# Substitutions in a minibinder against a PadR domain

The target is a Thermotogae protein containing a PadR transcription regulator N-terminal domain, and the sequence shown may cover just one domain.

Target sequence: MRHRGGRGFRGWWLASTILLLVAEKPSHGYELAERLAEFGIEIPGIGHMGNIYRVLADLEESGFLSTEWDTTVSPPRKIYRITPQGKLYLREILRSLEDMKRRIETLEERIKRVLQEE

Starting minibinder, 87 residues: SEDEEKEEKYKEEFNDFKEFANENSEETVFAFVKDFGKEIIKLLADYYKYAKNASSSTISLLKEAISILKAGSDEKAFRKFIKVIRQ

This is the structural model for those sequences.
């Protein structure tokens, strides 16, 4: 994502989680802040909440989310929905997660072997 | 001191918010401010309360930004707020 370049794993993890949460249910940013906390991702204070909105904007710019203003509430709130391109990107995220799982398992097994050797 | 720790905490949160406001489109900032208006007012007010080492321009910015958000929540108010925050 263009505006988030170079943020490493933490940035990737946040964006992947946000995309997943929106895919599960169309959402506005306020709902996502609460749902991220339940997923174990804590945002330290209101000054950092803008990072969620920056990620949402990046995902929309990439074509993975679409947006509209929900005028059924007051004040109106922006609501995000996943696109077909976003769903394809979730598949790429899944493949990355599967690769990471294999790497973690390999590392764990090799550490166990070293610790068994005395 | 405890007061100096609070000032530094609120200054950091304010700077993070200000950076976000400067680096993102008005539409993105609107979405955040509309969702968290009361919390943003509290952040600005808390910094204003403890800002013993802030410049006069920062103090003026905080006062104006708080006033705008408290007075209204329409698009005109949000545009004015963003303009003030980006100073």
């Amino acid at each position: 994502m263009r505006h988030r370049g170079g943020r490493g794993f933490r940035g990737w993890w946040l964006a992947s989680t946000i995309l997943l949460l929106v895919a599960e249910k169309p959402s506005h940013g306020y709902e996502l802040a609460e749902r991220l906390a339940e997923f174990g991702i804590e945002i330290p204070g209101i000054g950092h909440m803008g990072n969620i909105y920056r990620v949402l904007a990046d995902l929309e710019e990439s074509g993975f989310l679409s947006t509209e203003w929900d005028t059924t509430v007051s004040p109106p709130r922006k609501i995000y929905r996943i696109t077909p391109q976003g769903k394809l990107y979730l598949r790429e995220i899944l493949r990355s997660l599967e690769d990471m799982k294999r790497r973690i398992e390999t590392l764990e097994e090799r550490i166990k072997r070293v610790l068994q050797e005395e | 001191s405890e007061d100096e720790e609070k000032e530094e905490k609120y200054k950091e949160e304010f700077n993070d918010f200000k950076e976000f406001a400067n680096e993102n489109s008005e539409e993105t900032v609107f979405a955040f401010v509309k969702d968290f208006g009361k919390e943003i007012i509290k952040l600005l007010a808390d910094y204003y309360k403890y800002a013993k080492n802030a410049s006069s321009s920062t103090i003026s910015l905080l006062k104006e930004a708080i006033s705008i958000l408290k007075a209204g929540s329409d698009e005109k108010a949000f545009r004015k707020f963003i303009k003030v925050i980006r100073q």

The site combines a helical surface, including target Tyr30, Ile46 through Gly50, Tyr53 and Arg54, with strands and a loop carrying target Trp69 and Ser74 through Lys78. The binder's first helix lies against target Gly47 and His48, while its second crosses target Tyr53 and reaches the strands.

All structures and binding effects here are computed rather than measured, and may be mistaken. Each mutant is built on, and compared with, the incumbent, meaning the best design so far. Residues belong to the binder unless labelled as the target's.

## The first helix and the loop that follows

Asn24Lys, in the loop after helix 1, is predicted to weaken binding severely. Asn24 only grazes target Arg54, and with lysine the binder cannot be placed reliably. Repulsion between neighbouring positive charges is a plausible cause. The starting design remains the incumbent.

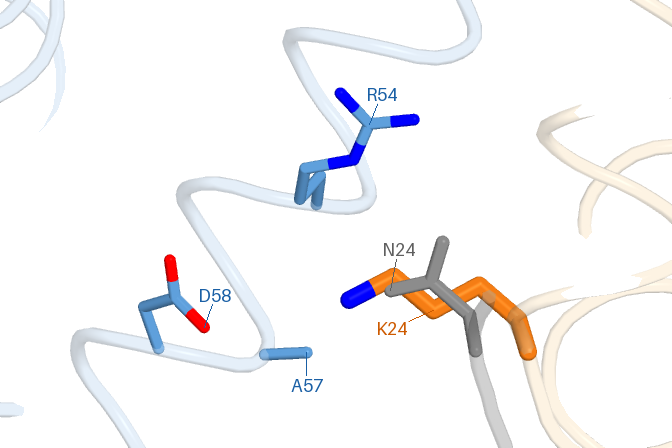
Asn24Lys with target Arg54, Ala57 and Asp58, showing the old side chain in gray, the new in orange and target residues in blue. Each close-up shows one of several predicted models, with close polar atoms joined by dashes; the discussion ignores those that don't recur across predictions.

With Asp16Leu/Phe78Ile, in helices 1 and 4, the modelled interface improves. Leucine gives up aspartate's hydrogen bond to target His48 but still rests against target Gly47 and His48. Nearby, Glu13 gains hydrogen bonds to the target backbone at Ile46 and Gly47, which may outweigh the loss of Asp35's salt bridge to target Arg77. Neither residue at 78 makes a lasting contact, though the two substitutions cannot be judged separately. Both are carried forward.

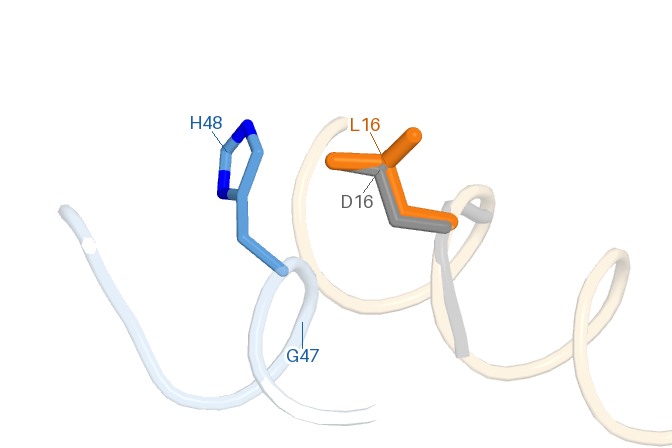
Asp16Leu beside target Gly47 and His48.

Glu13Ile/Ala31Leu is predicted to be very harmful and is dropped. No dependable binding arrangement emerges. Isoleucine cannot reproduce glutamate's side-chain hydrogen bonds to the target backbone, and leucine may be too large where Ala31, on helix 2, fits against target Tyr53 and Lys78. Either or both could be responsible.

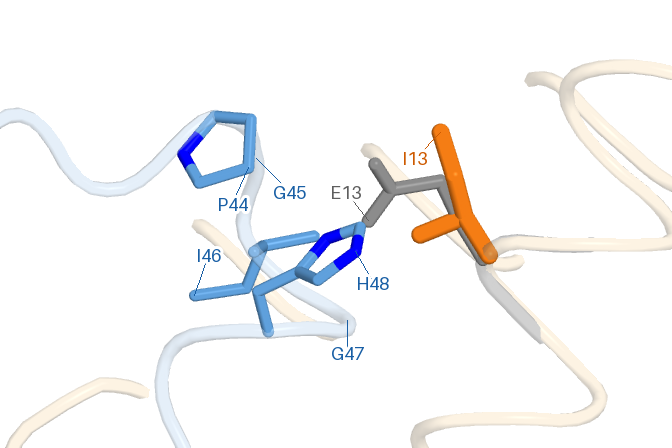
Glu13Ile, overlaid on the earlier design's pose, with target Pro44 through His48.

## Where the two helices meet the target

For Phe32Asp, in helix 2, the prediction is sharply diminished binding, so phenylalanine stays. Its ring nestles among target Ile46, Met49, Gly50 and Tyr53, whereas the mutant finds no convincing placement. Aspartate probably leaves this nonpolar patch unfilled while introducing a charge that is costly to bury.

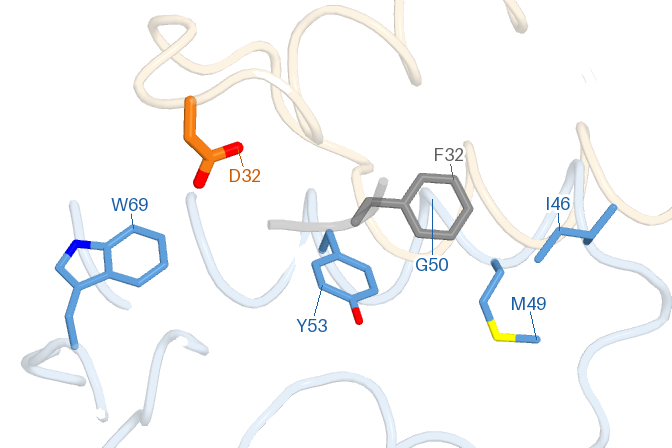
Phe32Asp, overlaid on the earlier design's pose, with target Ile46, Met49, Gly50, Tyr53 and Trp69.

Leu16Met/Asp35Glu makes the modelled interface deteriorate greatly and is not kept. Methionine touches target His48 but loses target Gly47. On helix 2, Glu35 retains the hydrogen bond to target Tyr53, yet leans on target Arg77 instead of target Tyr30 and Tyr53. The salt bridge from Glu27 to target Lys78 also disappears.

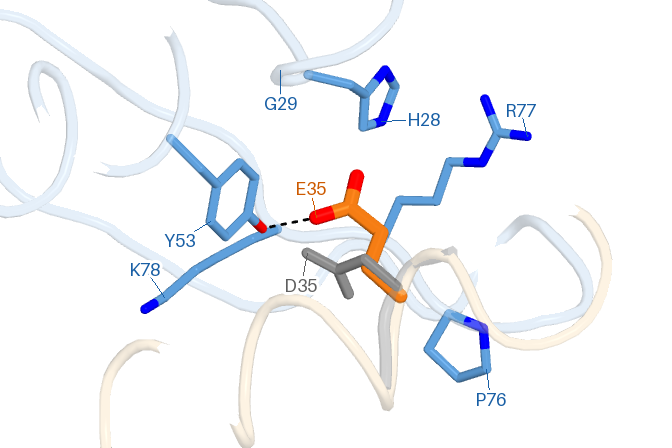
Asp35Glu with target His28, Gly29, Tyr53 and Pro76 through Lys78, the old binder overlaid on the new pose.

Leu16Phe/Asp35Glu is also predicted to weaken binding greatly, leaving the incumbent in place. Phenylalanine preserves leucine's contacts, but Glu35 again loses the packing against both target tyrosines, and Glu27 loses its salt bridge. Suspicion falls on the shared glutamate, whose extra methylene may spoil a close fit, although it is never tested alone.

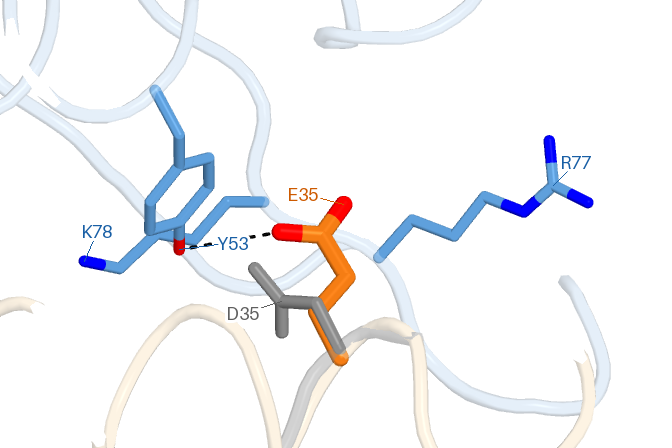
Asp35Glu with target Tyr53, Arg77 and Lys78, the old binder overlaid on the new pose.

Leu16His/Gly37Arg is predicted to boost binding and becomes the incumbent. Histidine keeps leucine's contact with target His48 but not target Gly47, while position 37, on helix 2, has no persistent contact before or after. Elsewhere, Glu12 hydrogen-bonds to target His48, Phe17 forms a backbone-to-backbone hydrogen bond with target Gly47, and Asp35 recovers its salt bridge to target Arg77. These polar links may explain the gain, which cannot be assigned to either substitution.

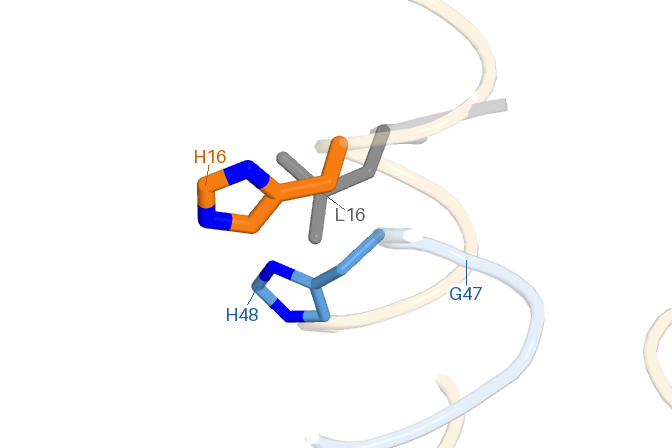
Leu16His next to target Gly47 and His48.

Lys34Met/Asp35Gln, on helix 2, is predicted to be harmful and is set aside. Methionine trades lysine's hydrogen bond to the target Pro76 backbone for broader packing across target Trp69, Pro75 and Pro76. Glutamine touches only target Tyr30, giving up target Tyr53 and the salt bridge to target Arg77. A longer, neutral side chain seems a poor replacement for Asp35, though methionine may contribute.

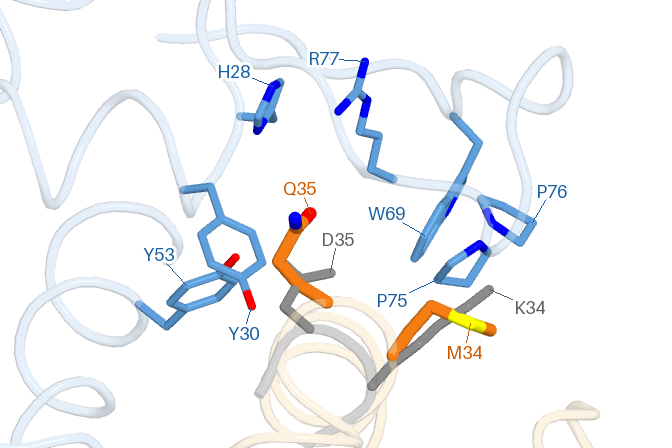
Lys34Met/Asp35Gln with target His28, Tyr30, Tyr53, Trp69 and Pro75 through Arg77.

## Around target Ile46 and His48

Glu13Asn/Lys34Ile is predicted to be harmless but no real help, so the incumbent stands. Asparagine merely brushes the target, losing glutamate's hydrogen bonds to its backbone. Isoleucine stays against target Pro75 without lysine's bond to target Pro76. A new hydrogen bond from Asp35 to the target Tyr30 backbone may compensate, but the contacts do not fully explain the tolerance.

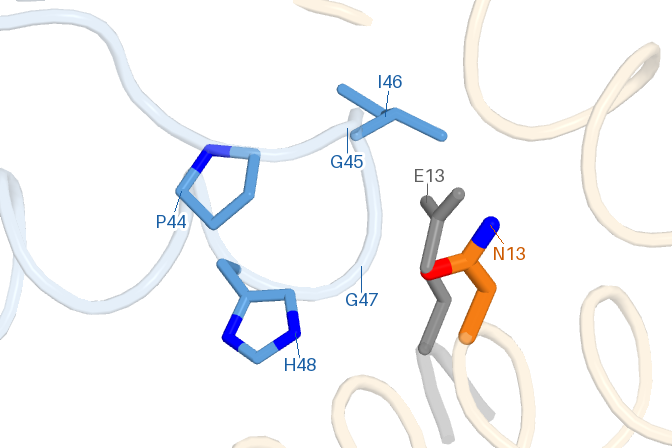
Glu13Asn alongside target Pro44 through His48.

Under His16Asp/Phe36His, the modelled interface deteriorates badly, and neither substitution is retained. Asp16 adds a hydrogen bond to target His48, but the bonds from Glu12 to that residue and from Phe17 to target Gly47 vanish. On helix 2, His36 keeps phenylalanine's contacts with target Tyr30, Ile46 and Tyr53 and hydrogen-bonds to the last. Aspartate may compete with Glu12, and histidine may be too polar for its surroundings.

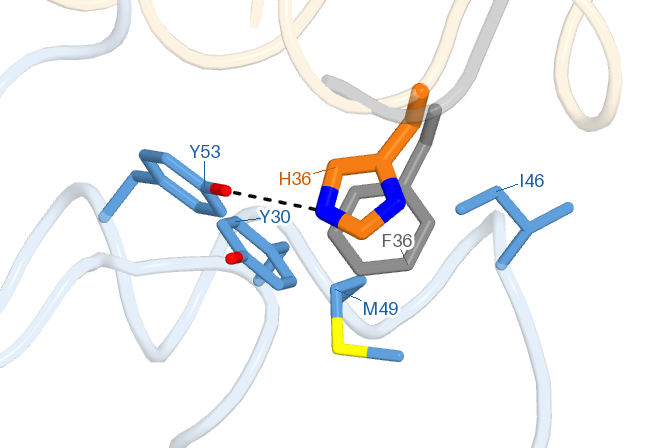
Phe36His among target Tyr30, Ile46, Met49 and Tyr53.

Glu12Gln, on helix 1, is predicted to diminish binding, and glutamate is kept. Glutamine loses the hydrogen bond to target His48, which bonds to His16 instead. Because the two side chains are similar in size, the result suggests that a negative carboxylate is the better partner for this target histidine.

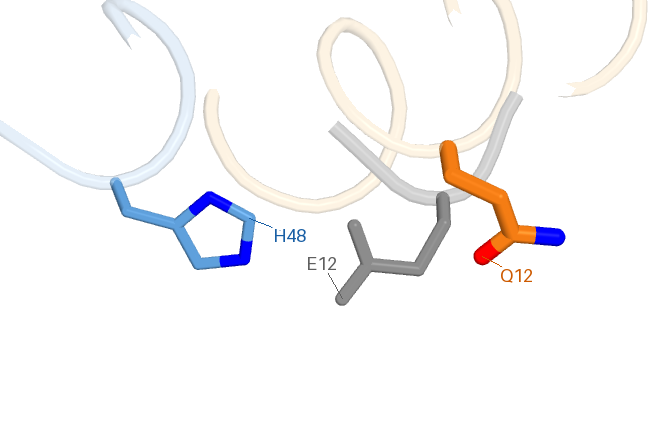
Glu12Gln with target His48.

Phe36Ala is predicted to weaken binding and is rejected. Alanine still reaches target Tyr30 but not target Ile46 or Tyr53. A new hydrogen bond from Glu39 to target Tyr30 apparently cannot make up for the ring's nonpolar coverage.

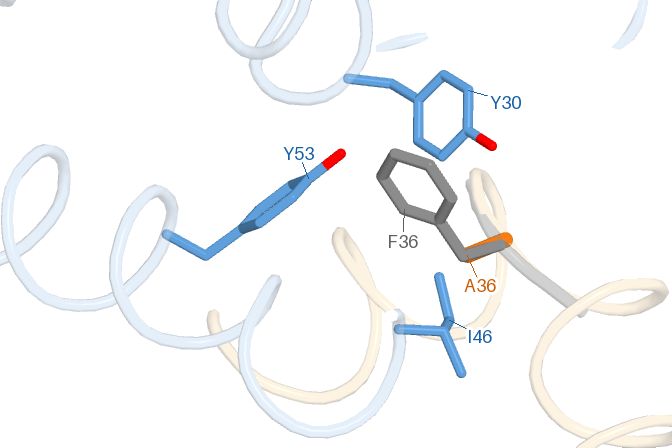
Phe36Ala with target Tyr30, Ile46 and Tyr53.

## The second helix and the rim of the site

With Lys34Ala, the modelled interface improves, giving a new incumbent. Alanine remains against target Pro75 and forfeits the hydrogen bond to the target Pro76 backbone. Glu27 now touches and hydrogen-bonds to target Trp69, and Phe30 meets target Pro76, although Asn24 and Thr28 lose packing against target Arg54 and Ala57, respectively. The smaller side chain may let helix 2 settle against the target's strands and loop.

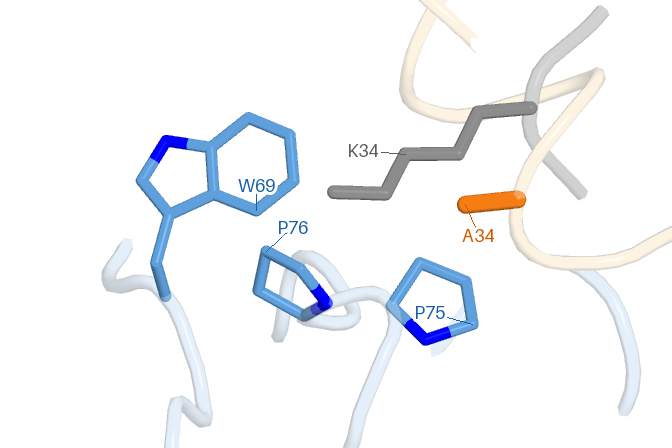
Lys34Ala beside target Trp69, Pro75 and Pro76.

His16Asp/Phe36His, now on the Ala34 background, is predicted to be harmful, though less so than before. Both hydrogen bonds from the new side chains recur, but Glu12 again releases target His48. Position 36 also loses target Met49, and Glu39 loses its bond to target Tyr30. The new bonds seem not to repay what is displaced, and the incumbent holds.

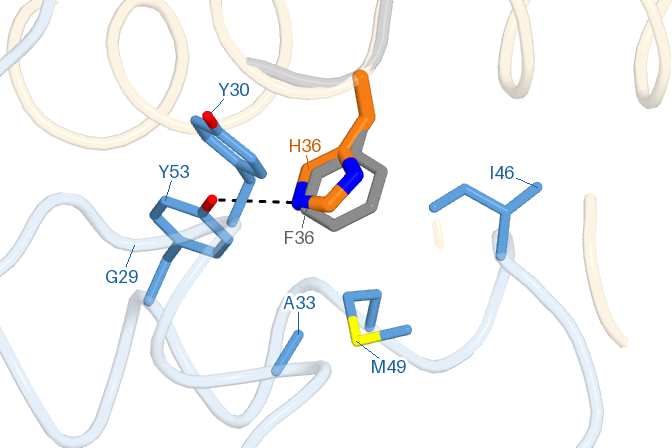
Phe36His with target Gly29, Tyr30, Ala33, Ile46, Met49 and Tyr53.

Asn24Glu/Ala34Ser leaves predicted binding essentially unchanged and is not adopted. Where asparagine skimmed target Arg54, Glu24 forms a salt bridge, as does neighbouring Glu23. Serine keeps the contact with target Pro75 and restores the bond to the target Pro76 backbone. The contacts do not show why no benefit follows, though the cost of removing water from polar groups may offset their bonds.

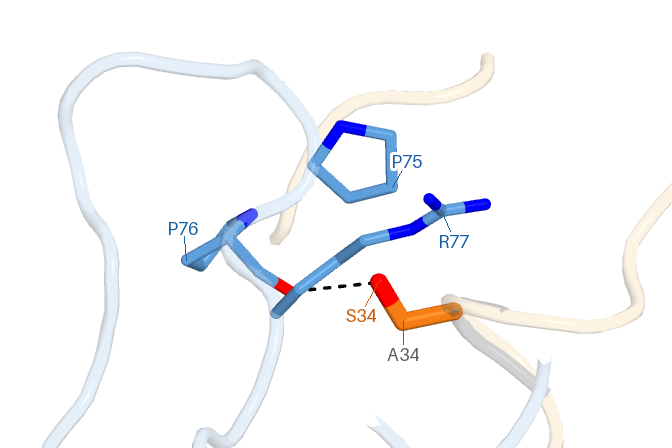
Ala34Ser near target Pro75, Pro76 and Arg77.

Asp74Asn, in a binder loop, is predicted to be neutral, so aspartate stays. Either residue makes only glancing contact with target Ser74 and Pro75, which suggests that this charge matters little.

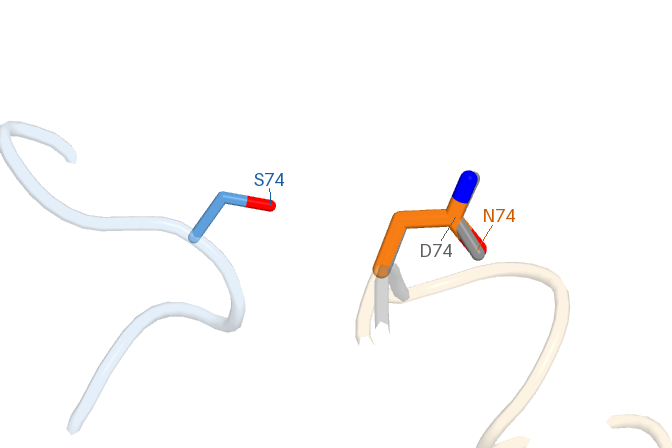
Binder Asp74Asn with target Ser74.

## The whole interface

The best design overall is the Lys34Ala mutant, which differs from the start by Asp16His/Lys34Ala/Gly37Arg/Phe78Ile. It is predicted to bind far better than the start, with a confidently modelled interface in which Ile78 now touches target Pro75.

Final sequence: SEDEEKEEKYKEEFNHFKEFANENSEETVFAFVADFRKEIIKLLADYYKYAKNASSSTISLLKEAISILKAGSDEKAIRKFIKVIRQ

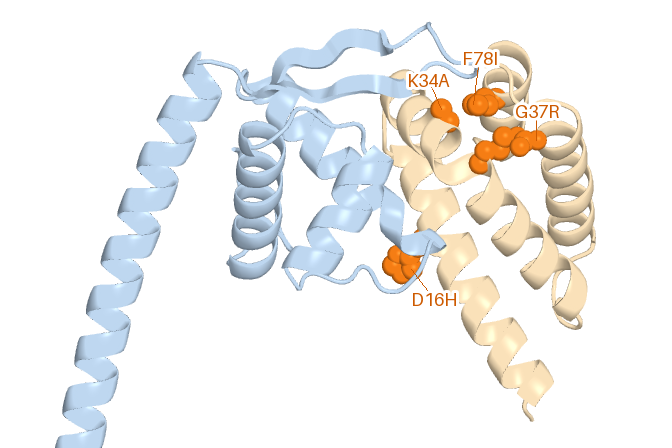
The final complex, with the target in pale blue, the binder in pale orange and side chains that differ from the start as orange spheres.

At the centre, the predictions favor large nonpolar rings at binder positions 32 and 36, covering target Ile46, Met49 and Tyr53. Beside them they favor the short, acidic Asp35, which links target Tyr53, target Arg77 and the target backbone at Gly29 and Tyr30. On helix 1, Glu12 is the preferred partner for target His48, with His16 alongside, although the evidence for histidine comes only from paired substitutions. Glu13 bonds to the target backbone, but asparagine is tolerated there in one pairing. Position 34 appears to suit a small residue against target Pro75.

The clearest things to avoid are aspartate at 32, lysine at 24, alanine at 36 and glutamine at 12. Paired mutants also argue, less certainly, against longer side chains at 35, Ile13 with Leu31, and Asp16 with His36. Added hydrogen bonds or salt bridges do not reliably raise predicted affinity, so the predictions favor preserving the aromatic centre and its closely fitted acidic neighbour first.